# Mutating a minibinder against an AIG2-like domain protein

The target was Gamma-glutamylcyclotransferase AIG2-like domain-containing protein.

Target sequence: MPIYAAYGSNMSPDQMTERAPHSPMSGTGWLRGWRLTFAGADIGWEGSLATVTEDRDDPEAKVFVVLYDVPDEDEATLDRWEGSELGIHRKIRARVDTTDGPVLAWLYVMDAYEGGLPSARYLGVMADAAESAGAPAEYVQDIRLREARNVGPGPGPVDS

Starting minibinder: SAAEKEAKENDQELASVLKDLAEAIEFIEENLDNDDKKFMKKQYKKLFIILREARILYVAWKKKGDLTEETIAEFEKQEAAAEKLIEDYLAQ

The predicted pose of the binder on its target:
Amino acid sequence: MPIYAAYGSNMSPDQMTERAPHSPMSGTGWLRGWRLTFAGADIGWEGSLATVTEDRDDPEAKVFVVLYDVPDEDEATLDRWEGSELGIHRKIRARVDTTDGPVLAWLYVMDAYEGGLPSARYLGVMADAAESAGAPAEYVQDIRLREARNVGPGPGPVDS
Amino acid sequence: SAAEKEAKENDQELASVLKDLAEAIEFIEENLDNDDKKFMKKQYKKLFIILREARILYVAWKKKGDLTEETIAEFEKQEAAAEKLIEDYLAQ
């Protein structure tokens, strides 16, 4: 059964069930040599989507992932949810380090230049998903504290 | 309570995203005859990305019971409209 590695909202079982109801979680792991970032600026969108990019300057960089066993039917549904037909994401295969050794998994990478900022609430959903999946507290907190986009077109108070 | 305040803020945040979604839908509907394929593909990508954010927030906050009936109904209406536009675009 092909293995899918989720680093975004699909780390949440509730989110994953909406998209791929026949794909059980099979574990968690680390995508080493990569970093979690955001992209979408080149399509003119003010917000950005989570993606990963290789970090060739920091071999200690890593991304927490949840692994799912995905049947062909659910893979097709995930491809549609990721916007593959529109050219938003592309699939790659990568090695994920688990406590039972490395596994080969596919993941979605945004086909866009890095840049832009996520909403604060989207970051919260991602952080909650990582926490529920057992990611280390420092990793979860790093997601929660990332810079977020301002809401609305006008300048307003940006904090509390 | 703090829980009630959080629920109201979450409902307002999804409502704000749905306003952005409605604007993207309207823009595409007003431009269906535009023959600049590169420009239009960007508009459909933008629509899809806003829809994706709305779906993520909807799933998270509906389960928590944070969303009003009005916001739920608006999401369902706009999701259907956006899906139809994207399906029609991809069928070309």

All structures and binding effects described here came from computation, not measurement.

## Variant 1: K45R and F48H

K45R with F48H was predicted to be equivalent to the starting design, which remained the current lead. On binder helix 2, R45 kept the lysine's contact with target I88, exchanged target I43 for L86, and hydrogen-bonded to the backbone of target G87. Binder H48 lost the phenylalanine's packing against target W81 and E82 but hydrogen-bonded to the target backbone at W81 and G83. Polar gains may have balanced the lost packing.

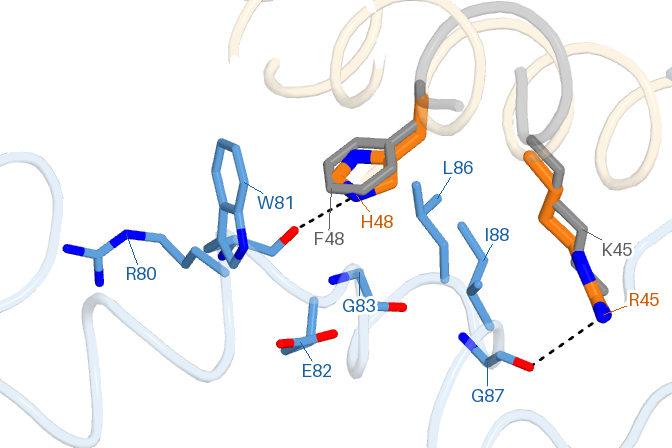
F48H and K45R near target W81, G83, L86, G87 and I88, with old side chains gray, new ones orange and target residues blue. Dashes in these pictures mark polar contacts in a single prediction; some don't hold up in repeat predictions, and the text doesn't count them.

## Variant 2: I50W

I50W was modelled as probably indistinguishable from the current lead and was not kept. Isoleucine and tryptophan at this helix 2 position both rested against target W45, and the larger ring found no additional partner.

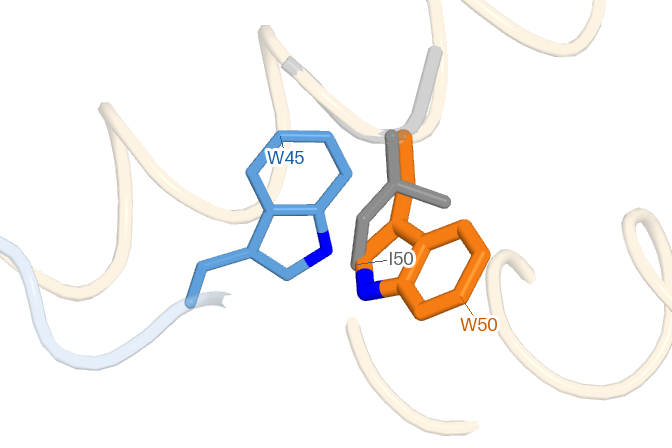
I50W beside target W45.

## Variant 3: K46R and R52Q

With K46R and R52Q, the binder was expected to bind about as strongly as before, so neither was retained. On helix 2, position 46 moved from target W45 to I43 and hydrogen-bonded to the backbone of target P155. Binder Q52 stayed against target L49 and lost the arginine's salt bridge to target E82, but gained packing and a backbone hydrogen bond with target W81, which may have compensated.

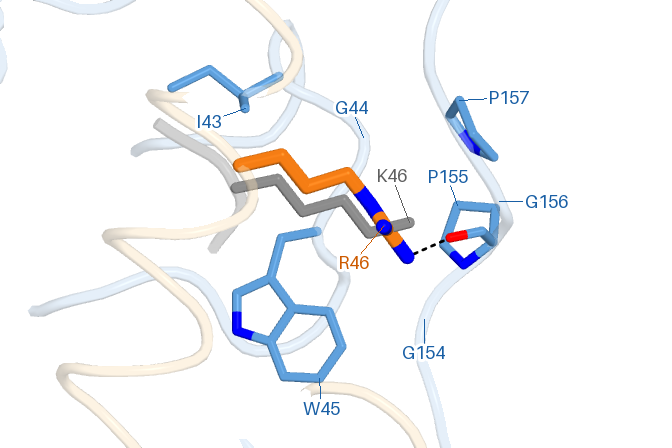
K46R near target I43, W45 and P155.

## Variant 4: L90F

The verdict on L90F was essentially unaffected predicted binding, and the current lead stood. Both side chains lay against target E85 and L86 from helix 3, so an aromatic ring apparently added little. Elsewhere, binder K41 gained contact with target L86, while binder E53 lost its salt bridge to target R149.

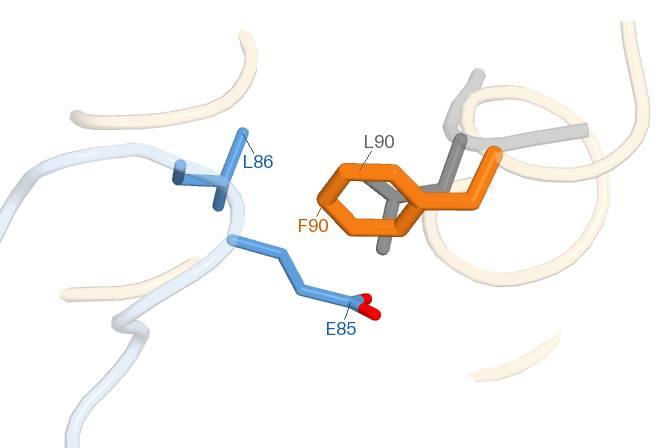
L90F beside target E85 and L86.

## Variant 5: E9Q

E9Q had no appreciable effect on computed binding and was set aside. The helix 1 glutamate had formed a salt bridge with target R121, and glutamine replaced it with a hydrogen bond. A negative charge therefore seemed dispensable here.

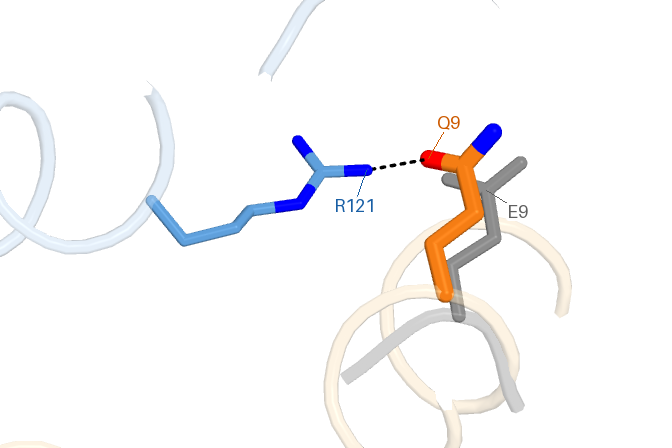
E9Q beside target R121.

## Variant 6: K41L and R55M

Against the current lead, K41L with R55M was predicted to be far weaker and was discarded. On helix 2, K41 had only grazed target L86, and leucine made no lasting contact. Binder M55 lay against target W81, as arginine had.

The binder as a whole shifted, bringing its D11 near the like-charged target E18. It gained packing through its L18 and I25 but lost contacts with target R121, I43 and E82. This rearrangement may explain the loss, though neither mutation could be blamed individually.

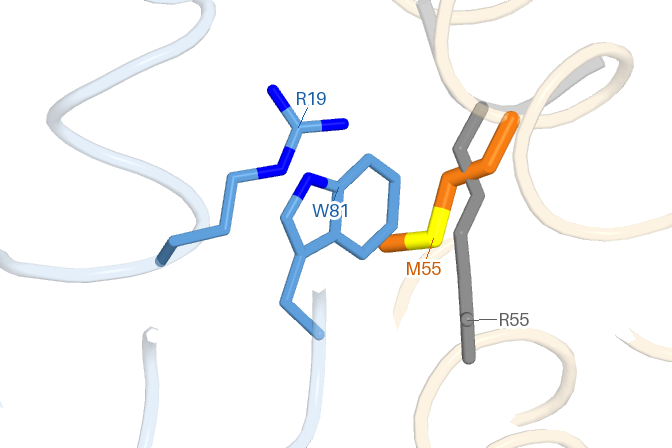
R55M near target R19 and W81.

## Variant 7: E13N and R52E

E13N with R52E was probably no different from the current lead in predicted binding, and neither was kept. On helix 1, N13 preserved the packing against target R121. Binder E52 still touched target L49, but the charge reversal replaced attraction to target E82 with likely repulsion. A new salt bridge to target R19 may have offset that cost.

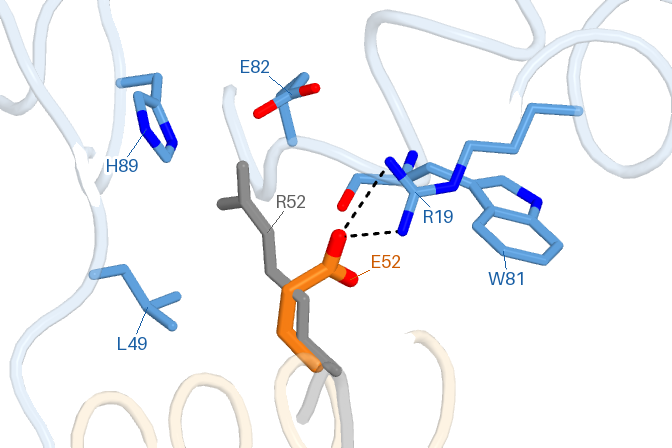
R52E among target R19, L49 and E82.

## Variant 8: N10H and I49L

Given N10H and I49L, the binder was expected to hold the target about as strongly, leaving the current lead unchanged. On helix 1, position 10 lost a faint contact with target R121. On helix 2, binder I49 had touched target I43, W45 and L49, whereas leucine touched target I43 and I88. This hydrophobic patch seemed to accept either shape.

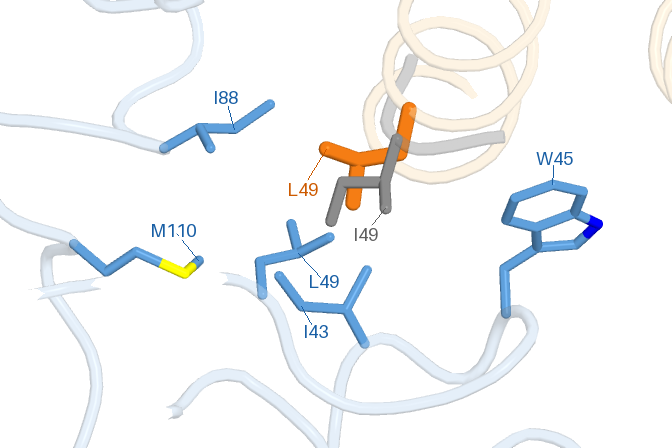
Binder mutation I49L among target I43, W45, L49 and I88.

## Variant 9: D20S and E53L

The result for D20S with E53L was improved predicted binding, and this variant became the current lead. Position 20, on helix 1, had no stable target contact before or after. On helix 2, E53 had hydrogen-bonded to target S119 and paired with target R149. Leucine instead nestled against target W45, L49 and Y122, while binder E13 took up a hydrogen bond to S119.

Covering those hydrophobic side chains with a nonpolar residue was a plausible source of the gain, since a carboxylate is costly to shield from water. However, E53L was not tested without D20S.

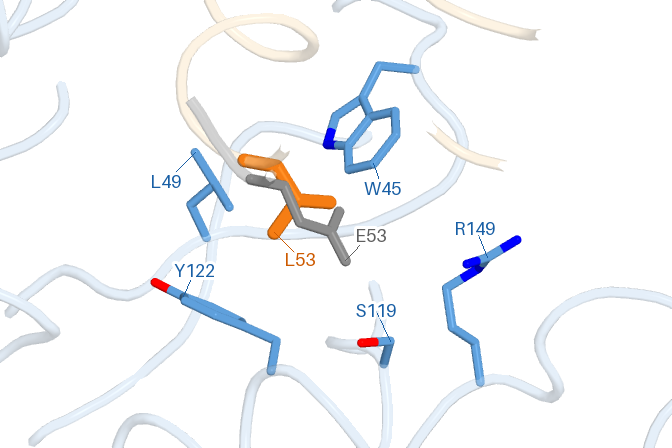
E53L among target W45, L49, S119, Y122 and R149.

## Variant 10: K42M and L90I

K42M with L90I left modelled binding about the same and was not adopted. Position 42, on helix 2, still touched target I43, and binder position 90 still touched target E85 and L86. Lysine's hydrocarbon stem may already have supplied the packing that methionine offered.

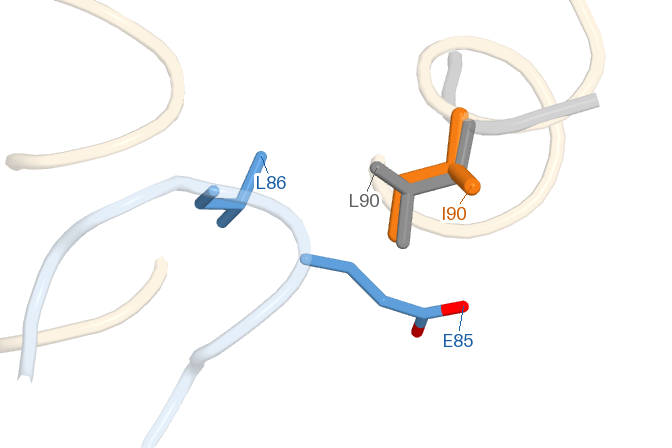
L90I beside target E85 and L86.

## Variant 11: K63T and I86S

Compared with the current lead, K63T with I86S was computed to be equivalent and was not kept. On helix 2, K63 had formed a salt bridge with target D14, which the shorter threonine scarcely reached. On helix 3, position 86 lost a marginal contact with target L86. Neither interaction appeared essential.

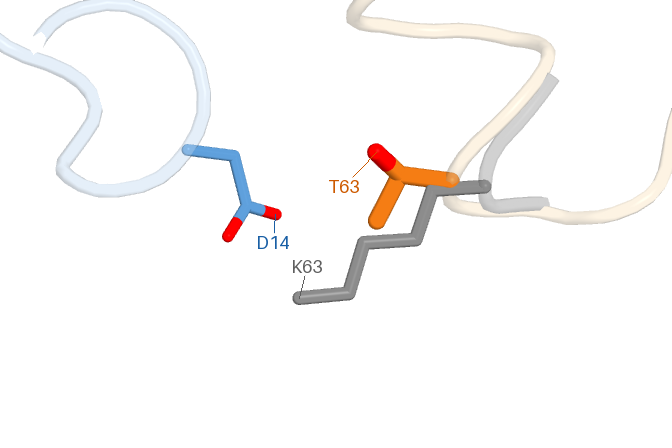
K63T beside target D14.

## Variant 12: E9K and I56Y

E9K with I56Y was predicted to bind more loosely than the current lead and was rejected. Binder K9 put a positive charge beside target R121 in place of a salt bridge, although binder E6 picked up that pairing. On helix 2, Y56 kept the isoleucine's contact with target S9 and backbone hydrogen bond to target Q15, but exchanged target Y122 for R19. Charge repulsion, a poorly fitting ring or both could have been responsible.

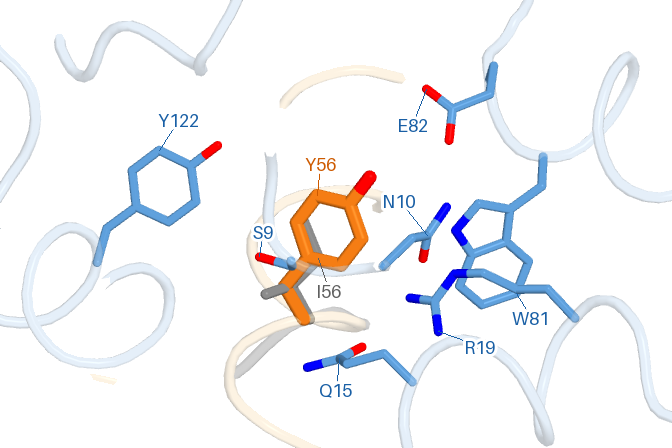
I56Y among target S9, Q15, R19 and Y122.

## Variant 13: K41L and R52Y

With K41L and R52Y, the binder was expected to bind far less strongly, so the current lead stayed. Beforehand, binder K41 had brushed target L86, while binder R52 had packing with target L49, a salt bridge to E82 and a hydrogen bond to H89. The variant could not be placed reliably on the target, so there were no new contacts to explain the loss.

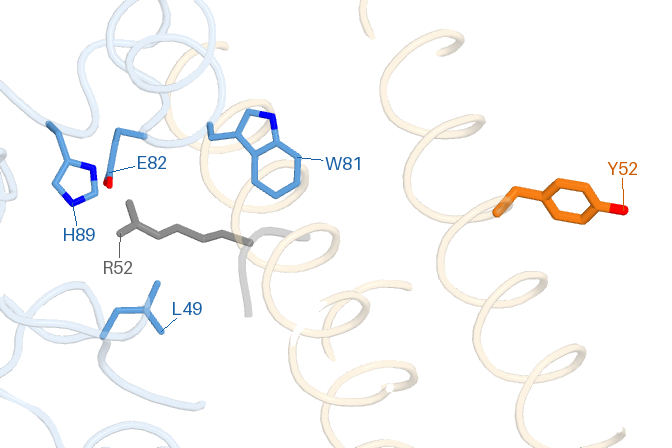
R52Y, with the variant superimposed on the earlier design's pose, near target L49, W81, E82 and H89.

## Variant 14: L57F

The verdict on L57F was improved computed binding, and it joined the current lead. This helix 2 leucine had only skimmed target Y122 and V125, whereas phenylalanine packed against both and against target R121. The larger ring probably filled space that leucine had left open. Because the mutation came alone, the gain could be assigned to it.

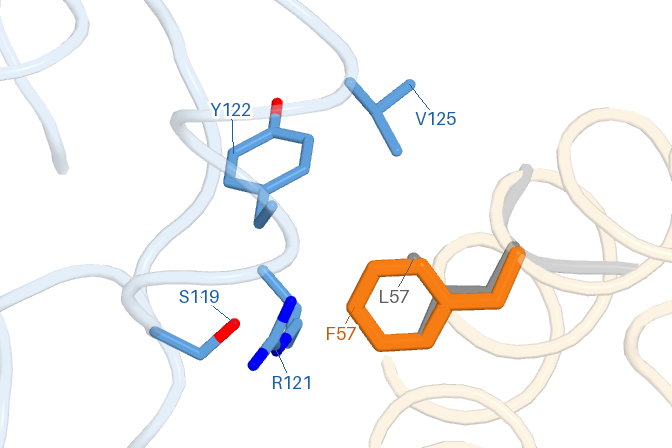
L57F beside target R121, Y122 and V125.

## Variant 15: E9L and R52Y

E9L with R52Y improved predicted binding, and both were carried forward. Binder L9 gave up the salt bridge to target R121 but still packed against it and reached target P153, while binder E6 formed a replacement bridge to R121. Binder Y52 lay against target L49, E82 and H89 and hydrogen-bonded to E82. Its ring and hydroxyl plausibly suited this partly polar site.

R52Y had fared very differently alongside K41L, which was present in both large losses. That cast suspicion on K41L without proving it harmful, since it was never tested alone and tyrosine was now accompanied by binder L9 and F57.

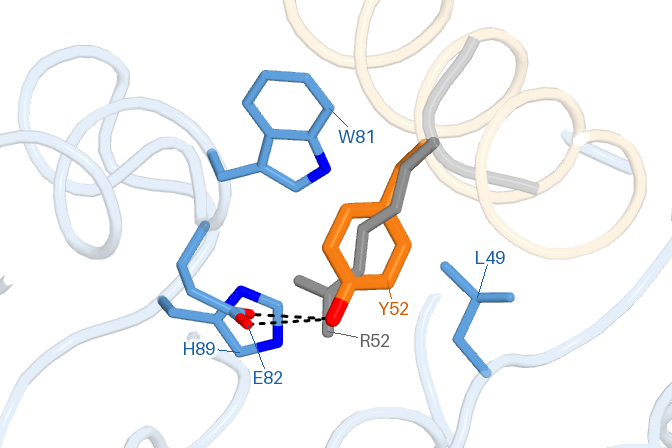
R52Y among target L49, W81, E82 and H89.

## Variant 16: L53Q

Against the current lead, L53Q was predicted to be equivalent, and leucine was retained. Glutamine touched the same target residues, W45, L49 and Y122. This qualified the interpretation of variant 9: position 53 might need only an uncharged side chain able to pack there, rather than a strictly hydrophobic one.

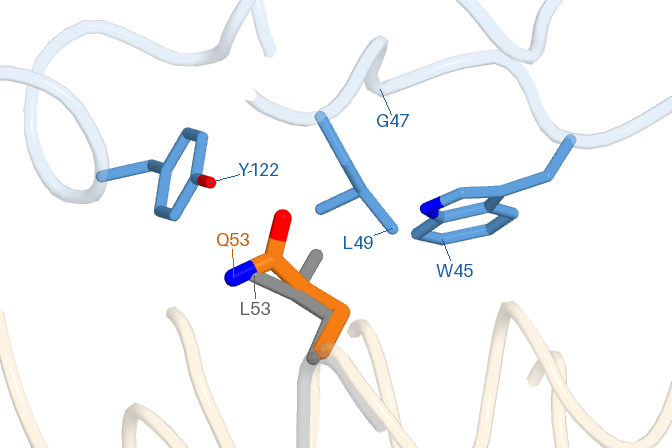
L53Q among target W45, L49 and Y122.

## The final design

Variant 15 was the best design overall. It carried E9L, D20S, R52Y, E53L and L57F, and its predicted binding was far better than that of the starting design. In the final model, binder S20 touched target W45, so D20S could not be dismissed as a bystander.

Final sequence: SAAEKEAKLNDQELASVLKSLAEAIEFIEENLDNDDKKFMKKQYKKLFIILYLARIFYVAWKKKGDLTEETIAEFEKQEAAAEKLIEDYLAQ

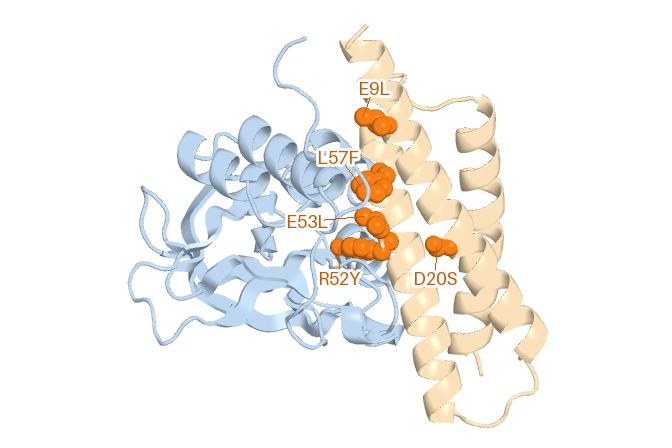
The whole final complex, with the target pale blue, the binder pale orange and side chains that differ from the start as orange spheres.

## What this target wanted from a binder

The predictions favored an interface carried by binder helix 2, with uncharged side chains covering target W45, L49, Y122 and V125. Phenylalanine at binder position 57 had the clearest support, and leucine or glutamine served equally at 53. Tyrosine at 52, against target E82 and H89, was favored together with leucine at binder position 9, against target R121 and P153.

Binder F48, I49, I50 and I56 supplied further packing, while helix 1 engaged target R121 and helix 3 covered target L86. Extra bulk at binder positions 50 and 90 brought no predicted benefit, and the salt bridges from positions 9, 52 and 63 appeared dispensable.

The predictions argued against combining a positive charge at binder position 9 with tyrosine at 56, and most strongly against K41L paired with either R55M or R52Y. Keeping binder I56 and K41 was the cautious choice, even though K41 made little contact with the target.